Fitting a minibinder to a basic surface of GspH

A surface rich in lysine and arginine poses a double problem: a binder must accommodate the charged tips of those side chains while covering their greasy stems and the hydrophobic residues between them. Here that surface belongs to the type II transport protein GspH from Acinetobacter stercoris, and the binder is a three-helix protein of 72 residues. All structures and binding effects described here are computed predictions, not experimental measurements.

Target sequence: MYRQEMNKIYQTIKHDIVFAKINALSQHQNIIICPSENFLICENNYWHKGMLIFVDKNMNKERDSTEKILLSSKTNLKYGTLIWKGFGNDQVLRFRSDNGLPLDSNGTFHYSAKDPDYSLNIYVSRMAQTRFEKTGK

Starting binder sequence: NDDDVSEEELDELDKKMADLYAEALKKLSPETRKKIIQAMIDELKEEHSDEPIRFTKKYDKKFVERIKKILN

The predicted pose of the binder on its target:
């Protein structure tokens, strides 16, 4: 169960990042990934419940009804917590409309499982390349 | 390994991601495509003190090289 959640959260994050990158480029729109339980607006500190991917039209970091939702990913973590430590204090990743890249939104997801053998640092580069490193003993 | 994602699987995912991005680039004008590739090359030249950037920089290099190979 711990190993399955560890693998699933990495795969979900990688999938959603690739999705955002490709769609930002192909649709020529800025796209945000943010935490959300309700899948309507961004909700800080809810990465463990879900992620919301939407078109960002006004750069205010909050979704309104004019900003199209592209994807909702339920994370619903049972064995750990997930936090994002990015450049700056915002809990968003922004993918640029001109190249699809999160050049100003690189950082690290910290997945901290109750059994630390299944805890991960998930690195996200400025070109949306992802890798993980186990942090357990 | 029964359930752990191997480095080989991660490399294959990276290749698939690069292929998808390259397909999106092919739909853009040659001028725009070259600008995007040059911006990525310029980003690789920047020195950063941020530890996560240094850790992932080799994978960014692989991504750019694959994009250049596919399109050039």
């Amino acid at each position: 169960m711990y190993r399955q959640e560890m693998n699933k959260i990495y795969q979900t994050i990688k999938h959603d990042i690739v999705f955002a990158k490709i769609n930002a480029l192909s649709q020529h729109q800025n796209i945000i990934i943010c935490p959300s339980e309700n899948f309507l607006i961004c909700e800080n500190n809810y990465w463990h419940k879900g992620m919301l991917i939407f078109v960002d039209k006004n750069m205010n970091k909050e979704r309104d009804s004019t900003e199209k939702i592209l994807l909702s990913s339920k994370t619903n973590l049972k064995y750990g917590t997930l936090i994002w430590k990015g450049f700056g204090n915002d809990q968003v990743l922004r993918f640029r409309s001109d190249n699809g890249l999160p050049l100003d939104s690189n950082g690290t997801f910290h997945y901290s499982a109750k059994d630390p053998d299944y805890s991960l640092n998930i690195y996200v580069s400025r070109m949306a390349q992802t890798r993980f490193e186990k942090t357990g003993k | 390994n029964d359930d752990d994602v191997s480095e080989e699987e991660l490399d294959e995912l990276d290749k698939k991601m690069a292929d998808l991005y390259a397909e999106a680039l092919k739909k853009l004008s040659p001028e725009t495509r070259k600008k995007i590739i040059q911006a990525m090359i310029d980003e690789l030249k920047e020195e950063h003190s941020d530890e996560p950037i240094r850790f992932t920089k080799k994978y960014d290099k692989k991504f750019v090289e694959r994009i250049k190979k596919i399109l050039n």

At the start, acidic residues in the binder's opening loop and first helix pair with target R3, K14, R131 and K134, while the second and third helices gather around target M127. Each mutant is built on the best design so far, the incumbent, and compared with it.

The first mutant makes V5L and S6T in the opening loop, where V5 only grazes target N7, Q11 and F132, and S6 has no lasting contact. The pair is expected to enhance affinity and is carried forward. L5 now rests against target Y10, while T6 still has no partner. Leucine's longer reach is the likelier cause, although neither substitution is tested alone.

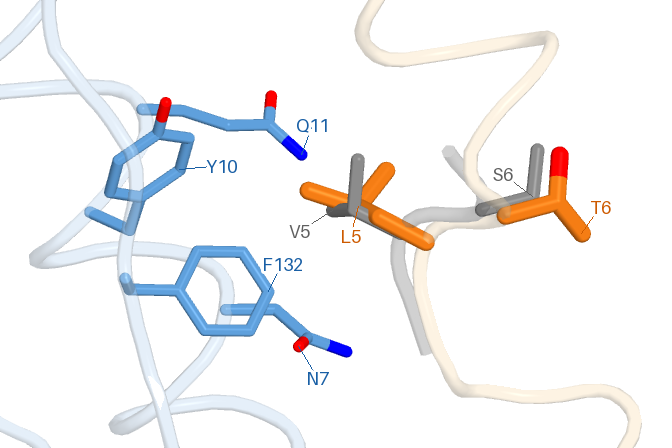
V5L and S6T near target N7, Y10, Q11 and F132, with old side chains in gray, new ones in orange and target residues in blue. These views use one predicted model apiece and draw its polar contacts as dashes; the text counts only contacts that most of the models share.

E43D shortens a second-helix glutamate that pairs with target R126 and lies against M127. It comes with D60M, replacing a third-helix aspartate that hydrogen-bonds to target S125 and also touches M127. Affinity is expected to fall sharply, so the incumbent stays. No reliable bound arrangement emerges. A shorter acid may fail to reach the arginine, and methionine is a poor substitute for aspartate as a hydrogen-bond acceptor.

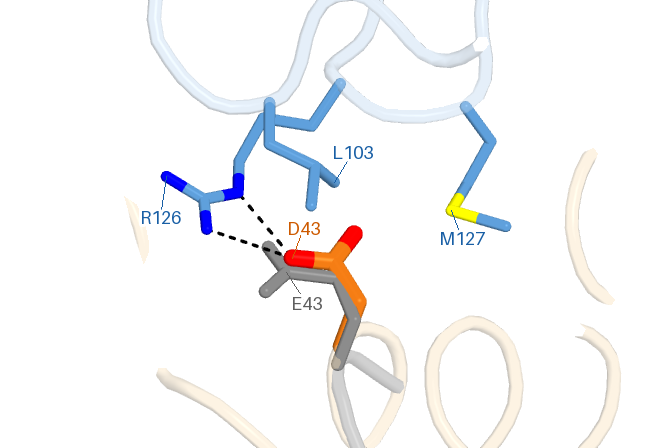
E43D with target L103, R126 and M127.

Next come D4E and Y21F. Loop residue D4 forms salt bridges with target R3 and K134. In the first helix, Y21 lies against target K21, L25 and L101 and hydrogen-bonds to the backbone of N99. This mutant is expected to reduce affinity and is dropped. E4 keeps only the bridge to target K134, and F21, lacking a hydroxyl, loses the backbone bond along with the contact to target L101. Both conservative substitutions thus remove a polar interaction, and either could matter.

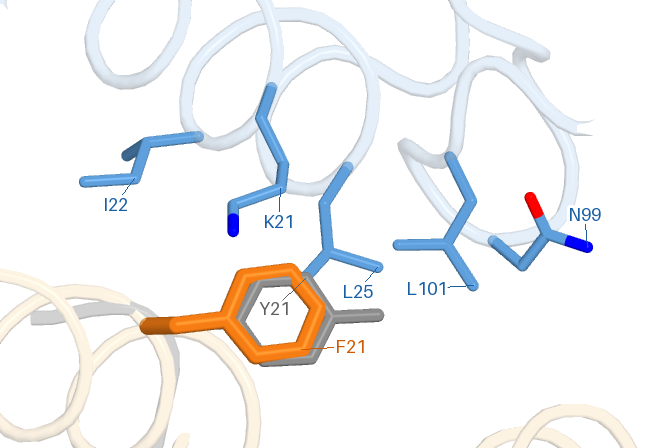
Y21F with target K21, I22, L25, N99 and L101.

L5S and L13E replace the loop leucine on target Y10 and a first-helix leucine on target K14. The expected result is a large reduction in affinity, and neither is kept. S5 makes no stable contact, and binder D3 and D4 lose their hold on target R3. E13 still touches target K14 but forms no salt bridge. A loosened loop is a plausible cause, with the added charge offering little in return.

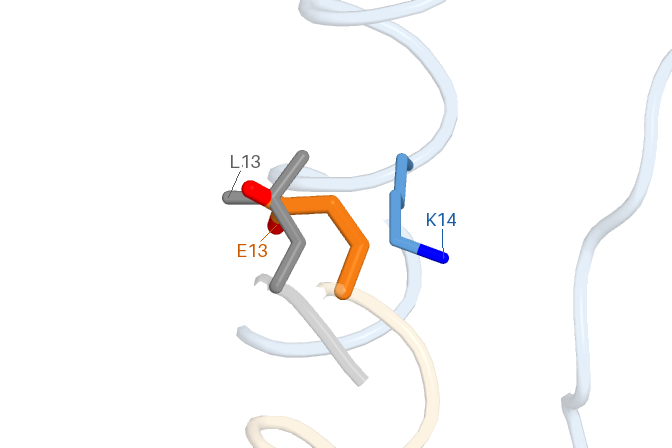
L13E beside target K14.

Another mutant combines L25F in the first helix with I36K and L44F in the second. The original residues touch the target's own L25, N99 and M127, respectively. The set is expected to reduce affinity greatly and is discarded. The binder can no longer be placed with confidence, so contacts offer no explanation. The rings may crowd the interface, or the lysine may be unwelcome on a basic surface.

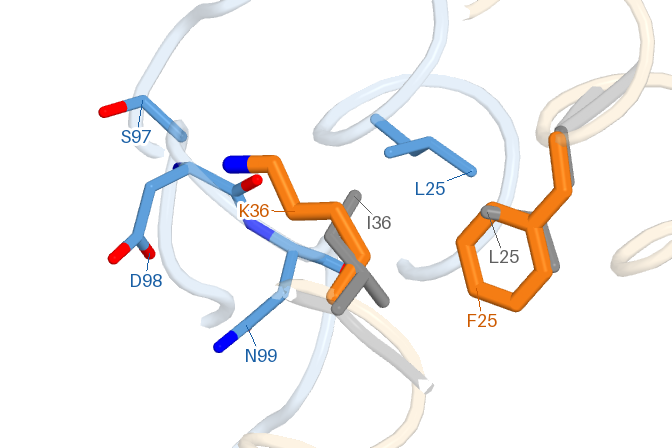
I36K and L25F, overlaid on the incumbent's pose, with target L25, S97, D98 and N99.

M40A, on its own, trims a second-helix methionine that spans target L101 and M127. It is expected to reduce affinity, and the incumbent stands. Alanine still meets target M127 but no longer reaches L101, which suggests that this position needs enough bulk to cover both.

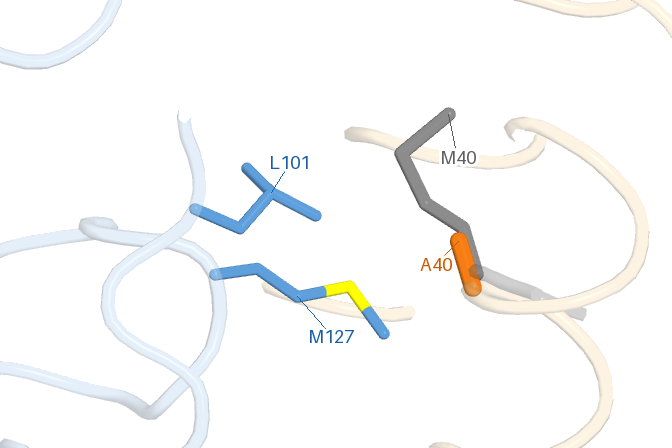
M40A with target L101 and M127.

L13P and L44F alter the leucines resting on target K14 and M127. Reduced affinity is expected, so both leucines remain. The new residues keep those partners, but elsewhere binder E7 loses its bridge to target R131, and binder E43 its packing against target R126. Proline may distort the first helix, or phenylalanine may displace the second.

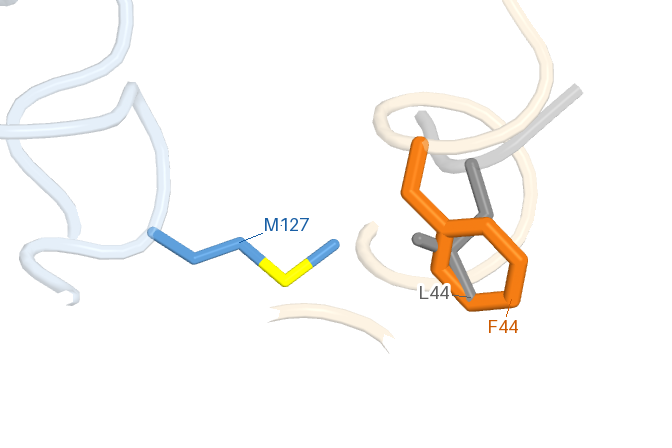
L44F beside target M127.

I53L moves a side-chain branch in the third helix, where isoleucine just brushes target N106 and R126. Affinity is expected to stay about the same, and the incumbent is retained. Leucine sits more closely against both residues, but a snugger fit here apparently adds little by itself.

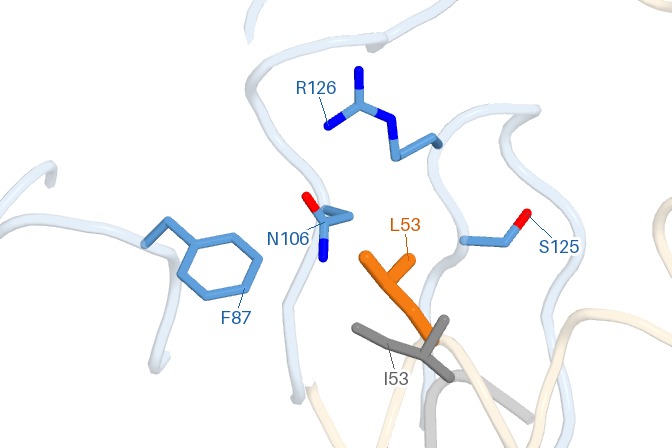
I53L with target F87, N106, S125 and R126.

L25Y and M40Y put tyrosines in place of the leucine on target L25 and the methionine on target L101 and M127. Together they are expected to reduce affinity severely and are set aside. With no dependable model of the complex, one can only infer that at least one ring is too large for its space.

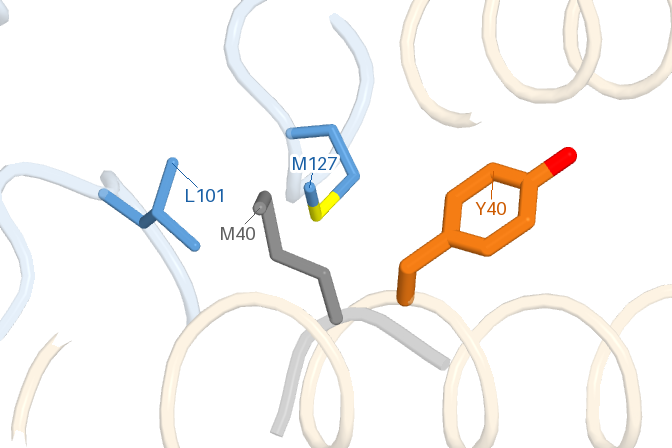
M40Y with target L101 and M127.

M40H changes that same methionine, alongside E51K and I53L in the third helix. E51 has no regular partner, and I53 lightly touches target N106 and R126. This mutant is expected to enhance affinity and becomes the incumbent. H40 covers target L101 and M127 and adds a hydrogen bond to K21. K51 forms a salt bridge with target E133, and L53 lies against target N106, S125 and R126. In the loop, L5 shifts from target Y10 to N7. Since I53L alone makes little difference, the new polar interactions probably explain the gain, though their shares cannot be separated. Even a basic surface can offer an acid to pair with.

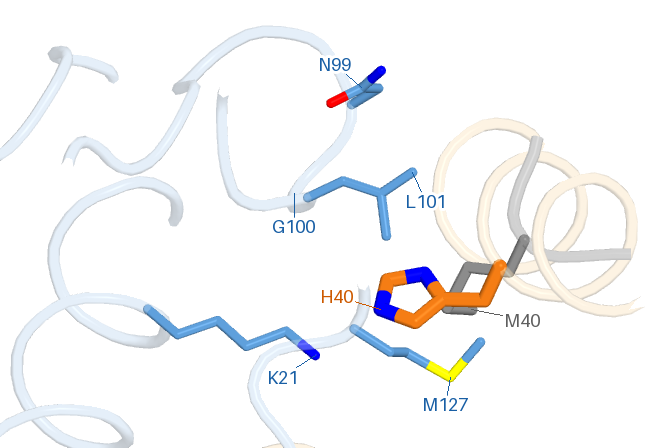
M40H with target K21, N99, G100, L101 and M127.

L5D, Y21V and D60Q change the leucine on target N7, the tyrosine on target K21, I22 and L25, and the aspartate bonded to target S125. A steep reduction in affinity is expected, leaving the incumbent in place. The mutant finds no convincing position on the target. Valine probably covers too little of the tyrosine's patch, but either accompanying substitution could be as damaging.

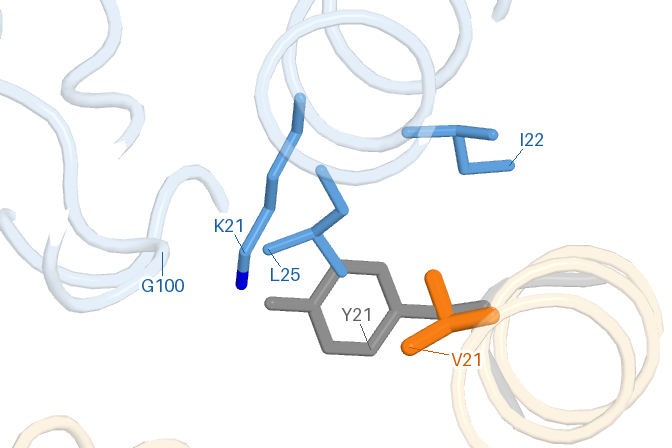
Y21V, overlaid on the incumbent's pose, with target K21, I22, L25 and G100.

Y21R revisits that tyrosine together with D4M and D11L. D4 bridges to target R3 and K134, while D11 in the first helix only skims target R131. These substitutions are expected to reduce affinity greatly and are rejected. The binding geometry is again uncertain. Removing two acids and adding an arginine makes the binder more positive, which plausibly suits this basic site poorly.

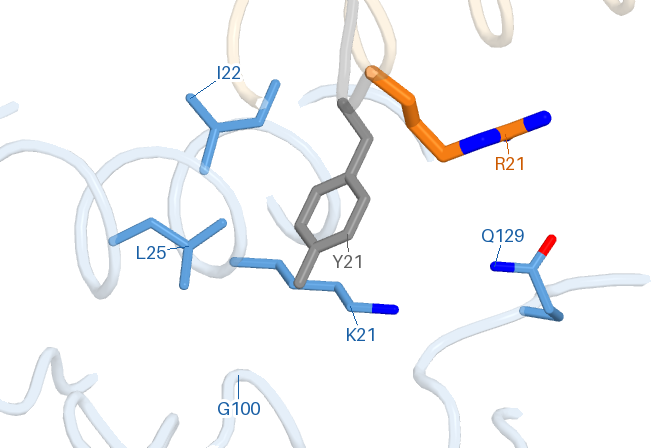
Y21R, overlaid on the incumbent's pose, with target K21, I22, L25, G100 and Q129.

D60V changes only the aspartate that bonds to target S125 and touches M127. It is expected to reduce affinity sharply, so D60 stays. Here a single substitution is enough to leave the complex without a trustworthy structure. Valine's side chain cannot accept a hydrogen bond, suggesting that the link to the serine helps position the third helix.

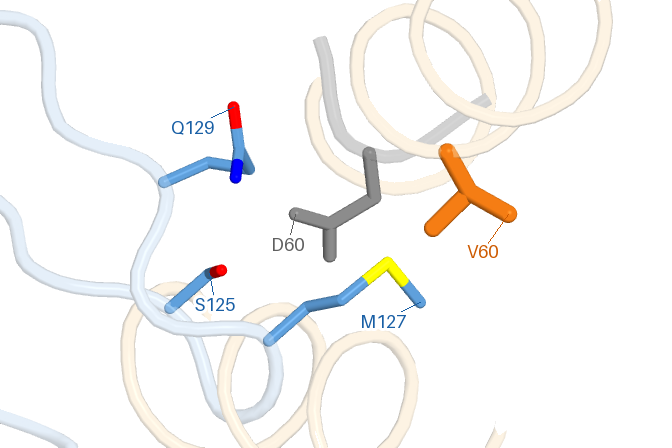
D60V, overlaid on the incumbent's pose, with target S125, M127 and Q129.

H48P lies in the loop between the second and third helices, where histidine leans on target R126. The substitution is expected to enhance affinity and joins the incumbent. Proline hardly touches the arginine, so local contacts do not explain the result. Farther away, binder D11 regains its bridge to target R131 and binder Y21 its bond to the target N99 backbone, while some packing is lost. Proline may stiffen the loop in a shape that seats the helices better.

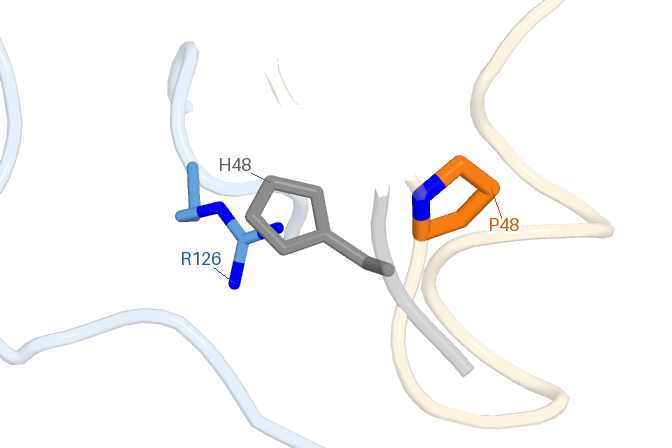
H48P beside target R126.

K51F and D60N replace the lysine paired with target E133 and the aspartate that meets target S125, M127 and Q129. Greatly reduced affinity is expected, and neither is adopted. No well-defined complex is predicted. Phenylalanine cannot make the salt bridge, and asparagine keeps aspartate's shape without its charge, so either lost charge could be responsible.

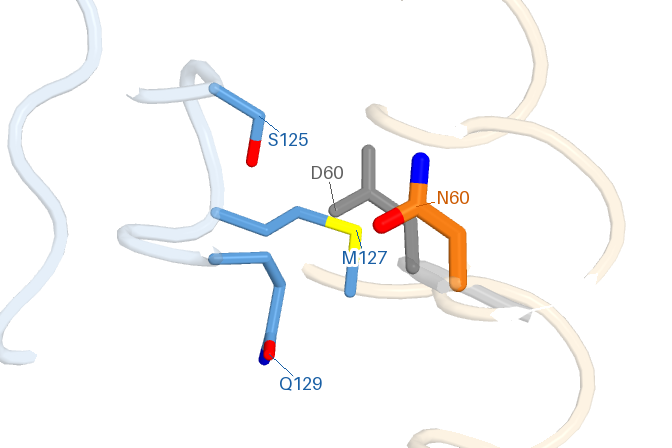
D60N with target S125, M127 and Q129.

In the first helix, M17L and L20M exchange two hydrophobic side chains. M17 lies on target K14 and V18, and L20 is just within reach of target I22. The swap is expected to reduce affinity by a wide margin and is not kept. L17 adds target H15 and M20 settles on target I22, yet binder E7, L10 and D11 all lose interactions with target R131. Closer local packing may come at the cost of shifting the helix away from that arginine.

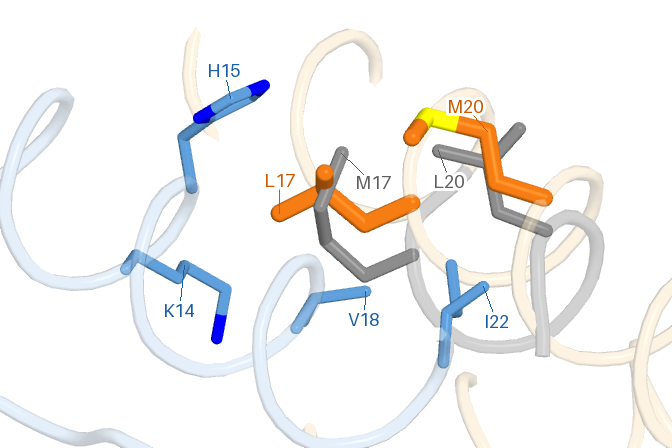
M17L and L20M with target K14, H15, V18 and I22.

F63Y adds a hydroxyl to a third-helix ring touching target M127 and Q129. Expected affinity is essentially unchanged, and the incumbent keeps F63. Tyrosine gains a hydrogen bond to target K21 but leaves M127, and the two effects may cancel.

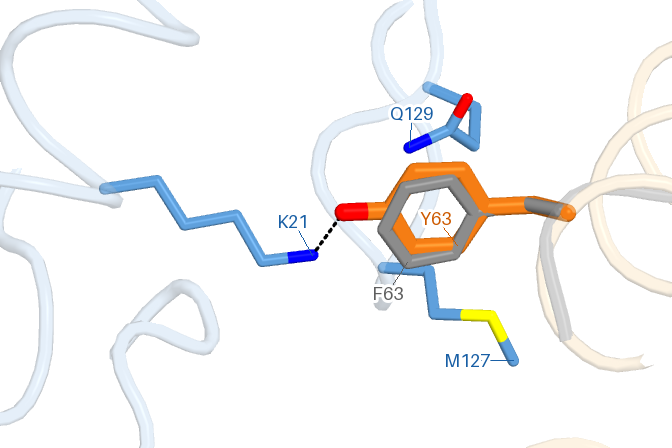
F63Y with target K21, M127 and Q129.

A39V, E46T and F55V arrive together. A39 in the second helix touches target N99, loop residue E46 grazes target R126, and F55 in the third helix spreads over target Y123, R131, F132 and E133. The mutant is expected to reduce affinity and is passed over. V39 and T46 make only glancing contacts, while V55 retains just target Y123. Losing the broad aromatic face is the likeliest cause, though it is not isolated.

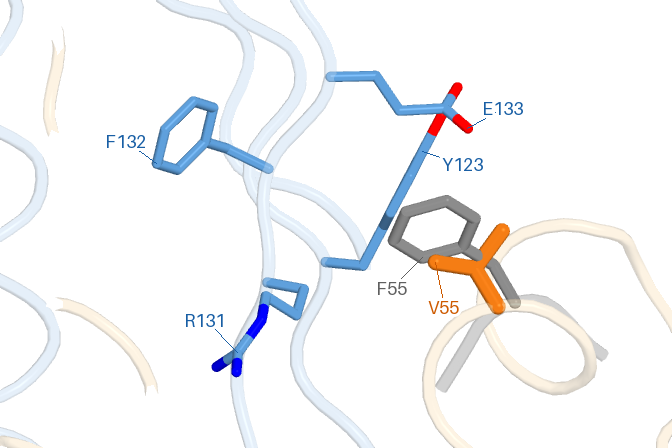
F55V with target Y123, R131, F132 and E133.

The best design overall carries V5L, S6T, M40H, H48P, E51K and I53L. Its interface is confidently modelled, and it is expected to have greatly enhanced affinity compared with the start.

Final binder sequence: NDDDLTEEELDELDKKMADLYAEALKKLSPETRKKIIQAHIDELKEEPSDKPLRFTKKYDKKFVERIKKILN

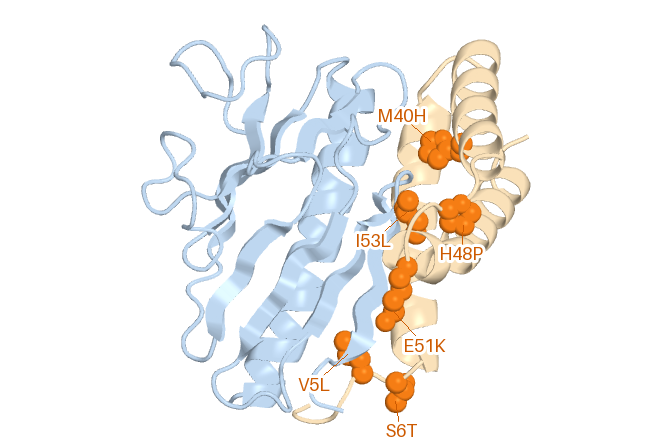
The final complex, with the target in pale blue, the binder in pale orange and side chains that differ from the start as orange spheres.

For this target, the predictions favor acids at binder positions 4, 7, 11, 14 and 43, facing target R3, K14, R126, R131 and K134, and a lysine at 51 opposite target E133. Aspartate at 60, bonded to target S125, has the clearest support, since every mutant that replaces it fares far worse. The predictions also favor tyrosine at 21 for its ring and hydroxyl, a broad aromatic at 55, and a medium-sized residue such as histidine at 40 to span target L101 and M127. Leucines at 5, 13 and 44 supply packing, and proline suits the loop at 48.

They disfavor shrinking position 40 and, on the less certain evidence of combined substitutions, aromatic rings at 25 or 44, small polar residues at 5, and repacking of the first helix that draws its acids away from target R131.